Q: The surface to cover on this target, a Macrococcus phage tail protein, is mostly helical: greasy isoleucines and leucines, ringed by acidic residues and a few lysines, with short loops at the edges. The binder is an 88-residue minibinder. Here are the sequences.
Target: MAKQIELTVDYEKGTKKVFKMKVLTGLHTMRAMRLGAKLEKLNDSKDKEAVLSEIDLIEELLDLITDAYKEQFTKDEMLEGISQSDFYDVLQEQLAMIAAPDIQSKDTKDFLEKKKN
Starting binder: MTQEEAIAALLALMERVQKGEVKTLEEQARVLRAMLKLLLALNRAIKKEKNPAAKEYAENVAVDGFRIQKAFKAQYMAHYNREKRKAQ

Here is the predicted structure of the unmutated complex.
């Protein structure tokens, strides 16, 4: 799975650019897994503090994604540049990409390409 | 953007949403995105606010705004899915 994001970078001309995620570290993976777990545990509560905490977690998600792309774009540029109708789905996809093992590892590629047949 | 500017803009969008004035899929998506940006900006301003009464008011606006935004997202997704089925 290609780890990338397509953003509109010039709205007047409709210009789009594909940015590729940089080399991830174990710290990126750990942050992504912890953030995902926190987001799953939050409830739609009347509790004011829980709602404010969810807004904080969304900010942290944006920070993690921009870090994974080594600041090729800002948080605001990302939010404005997402072309899909539901940008939360795009953000969730990016989180999953950061957390997921790379299925195109050398061992997987060698198996798929050459091991007979 | 100041805390007061973020509050005013967010309240205006909340009112439009609650009155049913945001009707097309394209406009609904734009409003959802705008509300999220305002909520993030307001939350950043809240962390710097030193006046307890002003902070509490801003927090209440952020909480209400986020709840409305989430409910509107659910309405938007239902709308999007209905239009997708009609196109089939």
């Amino acid at each position: 799975m290609a780890k990338q994001i397509e953003l509109t970078v010039d709205y007047e001309k409709g210009t789009k650019k594909v940015f590729k995620m940089k080399v991830l570290t174990g710290l990126h993976t750990m942050r992504a897994m912890r953030l995902g777990a926190k987001l799953e545990k939050l409830n739609d509560s009347k509790d004011k503090e829980a709602v404010l905490s969810e807004i904080d977690l969304i900010e942290e998600l944006l920070d993690l994604i921009t870090d994974a792309y080594k600041e090729q774009f800002t948080k605001d540029e990302m939010l404005e540049g997402i072309s899909q109708s539901d940008f939360y789905d795009v953000l969730q996809e990016q989180l999953a990409m950061i957390a997921a093992p790379d299925i195109q590892s050398k061992d997987t590629k060698d198996f798929l390409e050459k091991k007979k047949n | 953007m100041t805390q007061e500017e973020a509050i005013a803009a967010l309240l205006a969008l909340m009112e439009r949403v609650q009155k049913g004035e945001v009707k097309t899929l394209e406009e609904q998506a734009r409003v959802l995105r705008a509300m999220l940006k305002l909520l993030l900006a307001l939350n950043r301003a809240i962390k710097k606010e030193k006046n307890p009464a002003a902070k509490e008011y801003a927090e209440n606006v952020a909480v209400d705004g986020f709840r409305i935004q989430k409910a509107f997202k659910a309405q938007y997704m239902a709308h999007y899915n209905r239009e997708k089925r009609k196109a089939q």
How does the starting design sit on that surface?

A: Through its second and third helices. On helix 2, the binder's L36 and L40 cover target I58, with F87 and Y88 near L36 and E59 near L40. R33 reaches F87 and the backbone of I82, N43 hydrogen-bonds to D56, and K37, R44 and K47 pair with E80, E59 and D56. On helix 3, F66 fills the greasy patch of V51, E54, I55 and I58. Around it, E59 pairs with K48, K70 pairs with E54, and Y76 hydrogen-bonds to S85. All of this is modelled: the structures, and whether each replacement helps or hurts binding, come from computation, and no experiment has checked them.

Q: Take L40F plus Y76F, one replacement on each of those helices. What happens?

A: Predicted affinity is essentially unchanged, so the starting design remains the running best. F40 keeps I58 and E59 and adds I55 and L62, while F76 loses the hydrogen bond to S85 but still touches it and Q84. Nearby, R33 gives up F87 and the I82 backbone for L79 and E80. The extra greasy contact and the lost polar ones may roughly cancel.

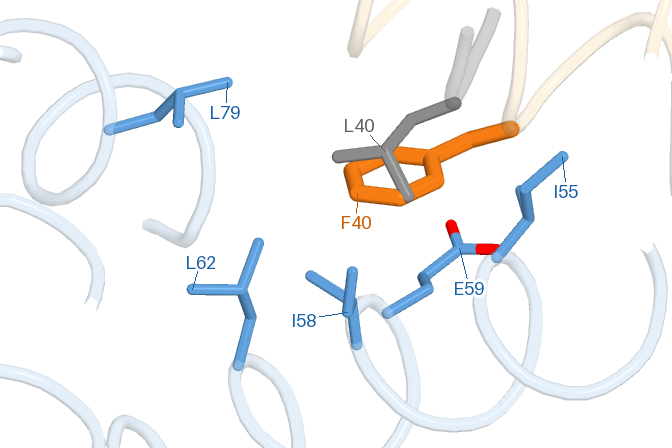
Close-up of L40F, old side chain in gray and new one in orange, beside target residues I55, I58, E59, L62 and L79 in blue. In every panel, a dashed line is a polar contact in that particular model; some don't hold up in repeat predictions, and the text doesn't count them.

Q: Next, N43F on helix 2 with A62N on helix 3.

A: Predicted affinity decreases sharply, and neither replacement is kept. N43 had touched I55 and hydrogen-bonded to D56; A62 only grazed L52 and I55. The mutant's modelled placement is too uncertain to read new contacts from. One plausible factor is that phenylalanine has no polar group to offer D56, but the pair was tried together, so the blame can't be divided.

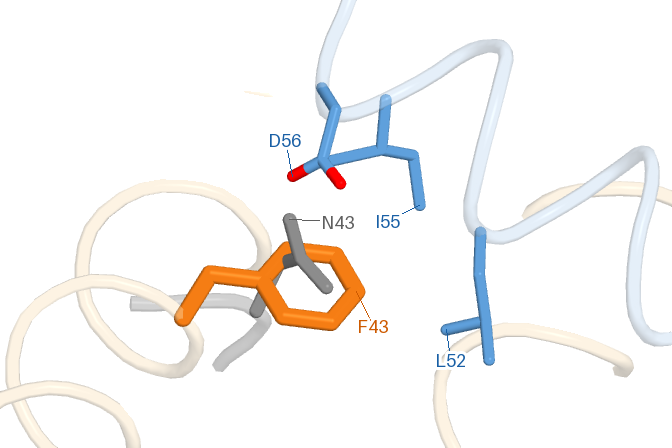
Close-up of N43F near target residues L52, I55 and D56.

Q: What about three on helix 2 at once: R33Y, L36F and N43E?

A: This mutant also shows a large predicted decrease in affinity, and the starting design stands. Y33 hydrogen-bonds to the backbone of L79 and E80, and F36 gains L79 and L91, so contact is not lacking there. E43, however, now lies against D56, where N43 had a hydrogen bond. Two negative charges side by side probably repel, though the other two replacements could contribute.

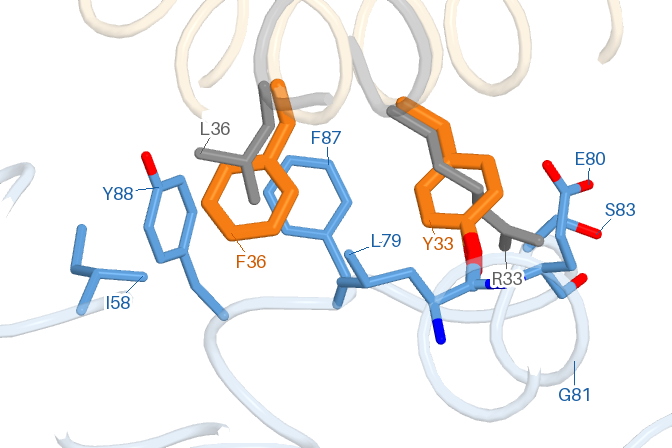
Close-up of R33Y and L36F near target residues I58, L79, E80, G81, S83, F87 and Y88.

Q: Now N60D plus K70H, both on helix 3.

A: Predicted affinity stays about level, so the running best does not change. D60 turns a hydrogen bond with K48 into a salt bridge. H70 loses the salt bridge K70 made with E54 and has only a marginal touch on D44. A charge pair gained may make up for the one lost.

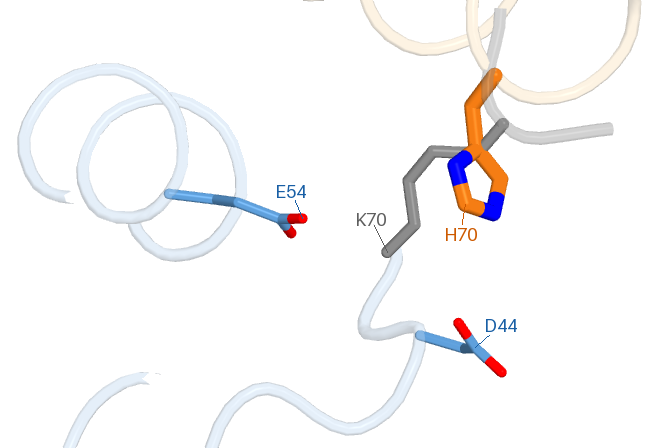
Close-up of K70H near target residues D44 and E54.

Q: Then L40D on helix 2 with M77L, near the end of helix 3.

A: Predicted affinity decreases, and the mutant is dropped. L40 had covered I58 and E59. D40 finds a salt bridge with K75 but sits close to the like-charged E59, and L77 no longer holds the contact M77 had with D86. A likely factor is that an acid is a poor swap for leucine beside I58, although M77L may share in the loss.

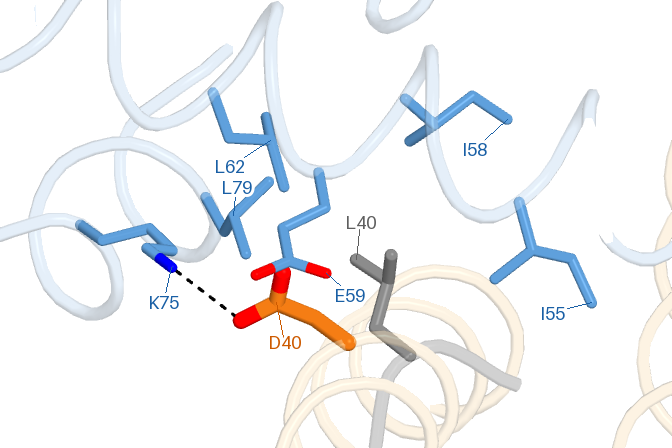
Close-up of L40D near target residues I55, I58, E59, L62, K75 and L79.

Q: Three on helix 3: E56D, A62Y and F66Q?

A: Predicted affinity drops a long way, and the starting design is still the one to beat. F66 had been packed among V51, E54, I55 and I58, while E56 and A62 made only glancing contact. No reliable placement emerges for the mutant. Polar glutamine is an unlikely substitute for phenylalanine in a greasy patch, but bulky Y62 could matter as well.

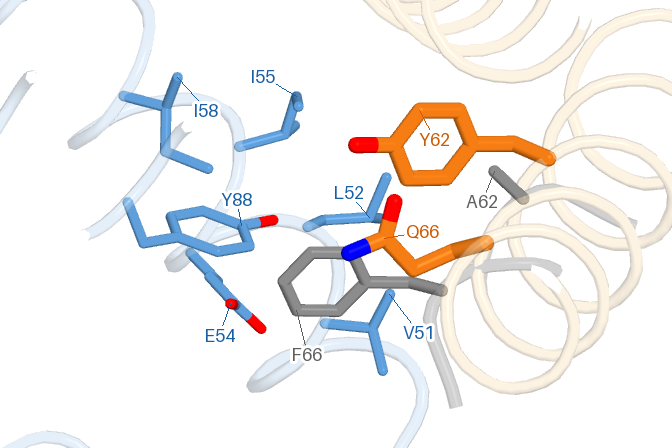
Close-up of F66Q and A62Y near target residues V51, L52, E54, I55, I58 and Y88.

Q: Consider A8R, N43R and A74E, spread over all three helices.

A: Predicted affinity increases, and all three replacements carry forward as the new running best. R43 keeps I55, adds L52, and makes a salt bridge with D56 where N43 had a hydrogen bond. Positions 8 and 74 have no lasting target contact before or after. The new charge pair is the likeliest reason, though N43R was not tested alone.

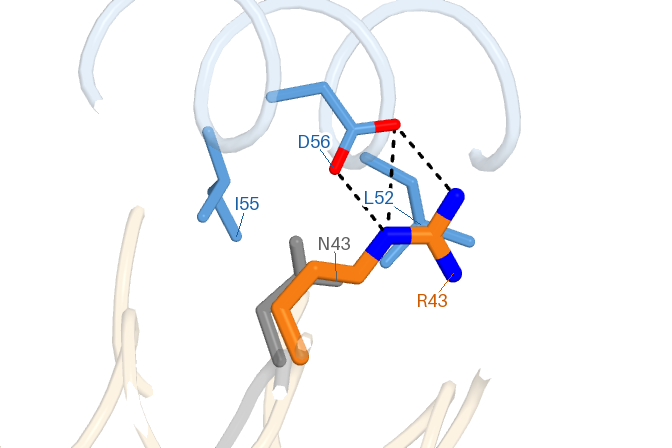
Close-up of N43R near target residues L52, I55 and D56.

Q: On that background, L36K and K47R on helix 2, with V63L on helix 3.

A: Predicted affinity barely moves, so the running best is kept as it was. K36 trades I58 for L79 and holds on to F87. R47 preserves the salt bridge with D56, as expected when one positive residue replaces another. L63 still covers K48 and V51 but loses L52. These modest trades fit a neutral result.

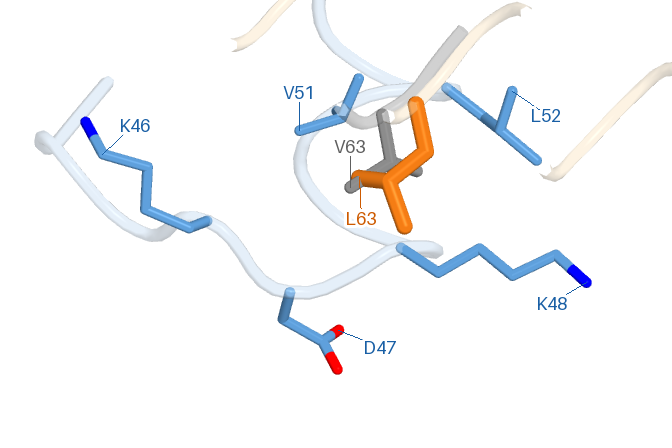
Close-up of V63L near target residues K46, D47, K48, V51 and L52.

Q: How do L39K, L40R and E59L fare together?

A: Badly: predicted affinity decreases by a large margin, and none is kept. L40 had covered I58 and E59, L39 just brushed I55, and E59 paired with K48 while touching L52. The mutant's pose is too uncertain to show what replaces them. Putting charge where leucines faced a greasy surface is a plausible cause, but E59L also removes a salt bridge.

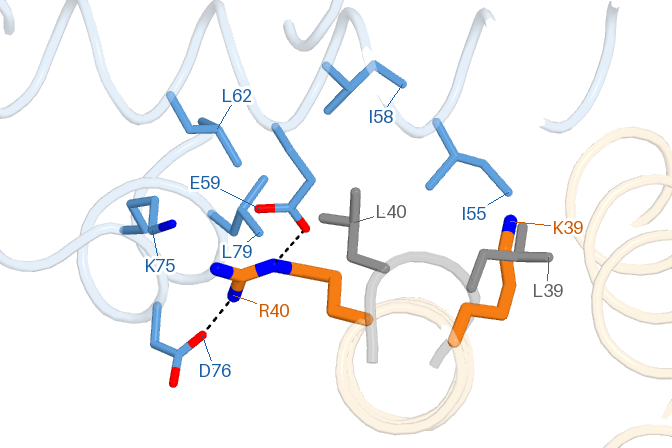
Close-up of L40R and L39K near target residues I55, I58, E59, L62, K75, D76 and L79.

Q: And E59D with A62F, on helix 3?

A: Predicted affinity decreases strongly, so the running best holds. D59 still touches K48 and L52 but no longer forms the salt bridge. F62 gains firm contact with V51, L52 and I55, while the neighboring F66 loses I58. The large ring may push its surroundings out of place, though the shorter acid was changed at the same time.

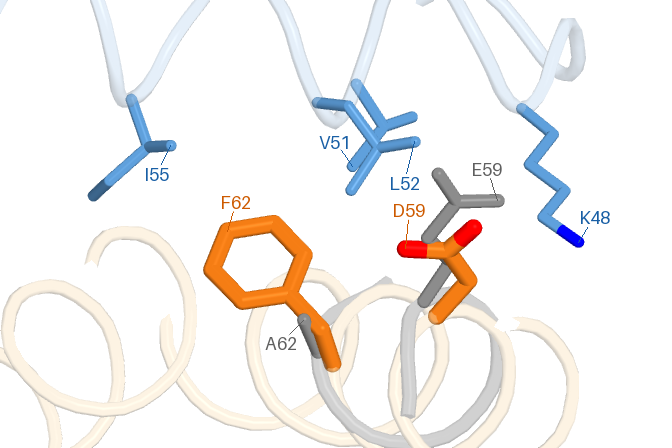
Close-up of E59D and A62F near target residues K48, V51, L52 and I55.

Q: Try E59R, Q69L and Y76R, again all on helix 3.

A: Predicted affinity is much the same, and the running best is retained. R59 leaves K48 and forms a salt bridge with E49 instead, keeping L52. L69 loses a hydrogen bond to Y88, and R76 swaps its contacts with S85 for a hydrogen bond to Q84. With both charges within reach, position 59 can apparently find a partner with either sign.

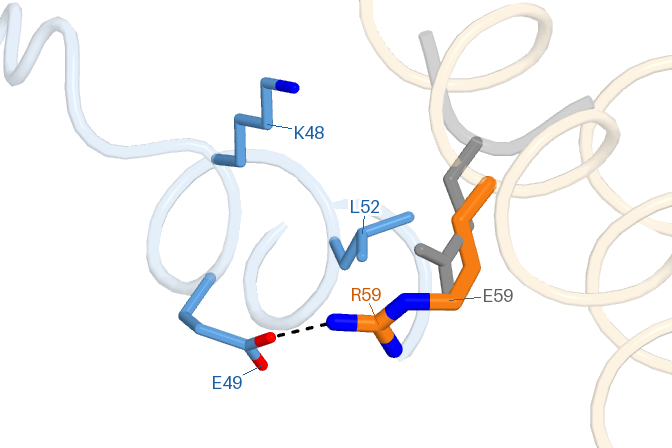
Close-up of E59R near target residues K48, E49 and L52.

Q: L40N, R44H and K47N, all on helix 2?

A: Predicted affinity falls heavily, and the mutant is set aside. N40 only skims the residues around it, where L40 had packed on I58 and E59. H44 loses the salt bridge with E59, and N47 loses the one with D56. Weakening three contacts together is a reasonable explanation; which matters most can't be told.

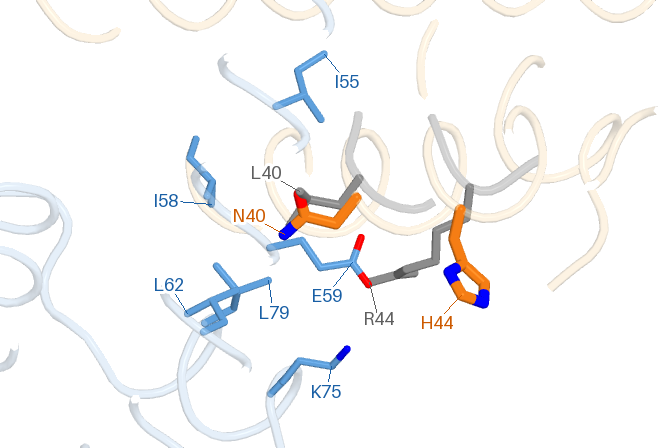
Close-up of L40N and R44H near target residues I55, I58, E59, L62, K75 and L79.

Q: Now the aromatics: L36F, L39F and F66Y.

A: Predicted affinity decreases, leaving the running best in place. Yet F36 adds L79 and Y88, F39 packs on I55, and Y66 keeps all of F66's contacts while gaining a hydrogen bond to E54. The only loss listed is Y76's contact with S85. The contacts don't explain this result.

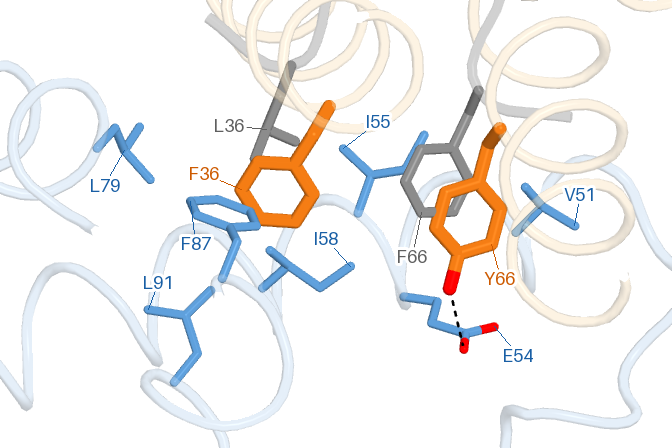
Close-up of F66Y and L36F near target residues V51, E54, I55, I58, L79, F87 and L91.

Q: What does E59W with F66L and K70M do?

A: It brings a large predicted decrease in affinity, and nothing is carried forward. Before the change, E59 paired with K48, K70 with D44 and E54, and F66 filled the greasy patch. The new arrangement can't be modelled with confidence. Leucine's smaller bulk at 66 may leave that patch less well covered, but two charged residues vanish in the same step.

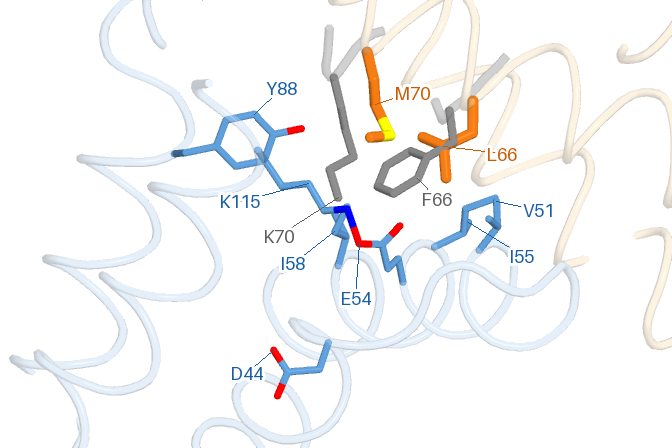
Close-up of F66L and K70M near target residues D44, V51, E54, I55, I58, Y88 and K115.

Q: R33M on helix 2 and F66I on helix 3?

A: Predicted affinity decreases, so both are left out. M33 exchanges E80 for L79 and F87. I66 stays on V51 and I55 but loses E54 and I58. Isoleucine is smaller than phenylalanine and probably covers less of the patch, though R33M may add to the harm.

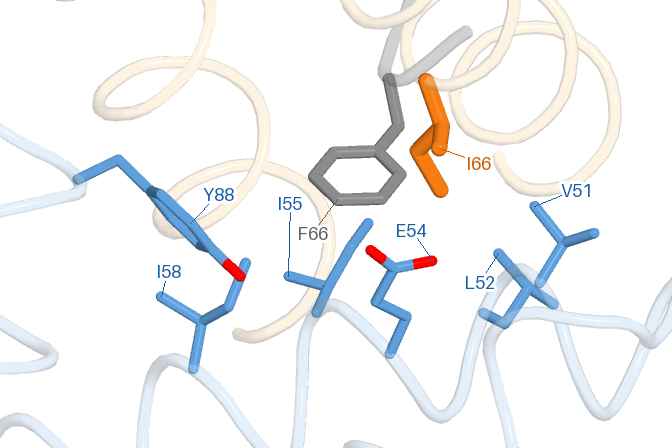
Close-up of F66I near target residues V51, L52, E54, I55, I58 and Y88.

Q: L36K once more, this time with A87S near the tail of helix 3.

A: Predicted affinity increases, and both replacements join the running best. K36 gives up I58, keeps F87, and gains L79 plus a hydrogen bond to Q84. S87, like A87, has no stable target contact. Lysine's polar end probably suits Q84 at the patch's edge, but the gain belongs to the pair, and L36K was neutral in its earlier company.

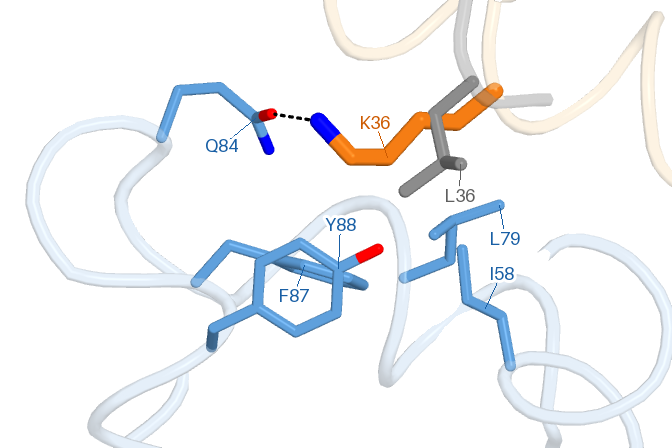
Close-up of L36K near target residues I58, L79, Q84, F87 and Y88.

Q: And K36L, returning leucine to that position, alongside Y76F?

A: Predicted affinity decreases, so K36 and Y76 stay. L36 recovers I58 and Y88 but loses L79 and the hydrogen bond to Q84. F76 keeps S85 and exchanges Q84 for D86. Losing the polar link to Q84 is a possible reason, with Y76F as a second suspect.

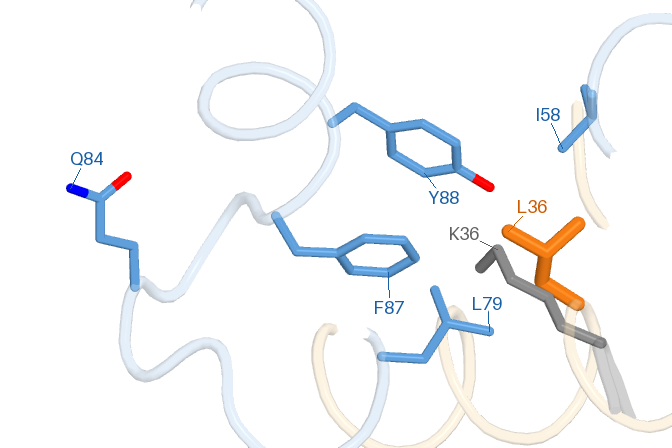
Close-up of K36L near target residues I58, L79, Q84, F87 and Y88.

Q: Which design is best overall, then?

A: The one carrying A8R, L36K, N43R, A74E and A87S, with a predicted affinity above that of the starting design.
Final binder: MTQEEAIRALLALMERVQKGEVKTLEEQARVLRAMKKLLLALRRAIKKEKNPAAKEYAENVAVDGFRIQKAFKEQYMAHYNREKRKSQ

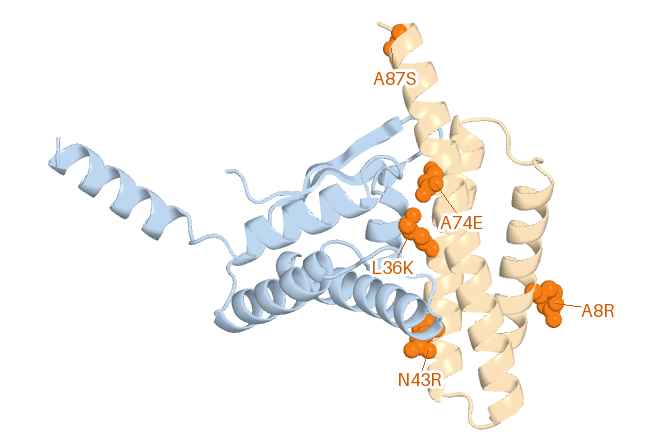
The whole final complex, target in pale blue and binder in pale orange, with the side chains that differ from the start as orange spheres.

Q: What does this target want from a binder?

A: The predictions favor a greasy core with well-matched charges around it. At 66, phenylalanine is the safest choice: glutamine, tyrosine, leucine and isoleucine all appeared in weaker mutants, though never alone. At 40, a greasy side chain looks best, since phenylalanine was tolerated while aspartate, arginine and asparagine came with losses. Position 62 seems to want small alanine; asparagine, tyrosine and phenylalanine all coincided with large drops.

Around that core, position 43 favors a positive residue facing D56, and phenylalanine or glutamate there is best avoided. Position 47 accepts lysine or arginine for the same acid. Position 59 tolerates glutamate or arginine, whereas aspartate, leucine and tryptophan appeared only in much weaker mutants. At 36, lysine near Q84 has the better support, and phenylalanine fared poorly in combination. Arginine at 33 is worth keeping, as tyrosine and methionine both came with losses.

Elsewhere there is more freedom: 60, 63 and 70 each accepted a replacement without a predicted loss, as did 76 in two of its three trials. Because most replacements were tried in groups, these are leanings rather than rules. One caution is clearer: more contacts did not always mean higher predicted affinity.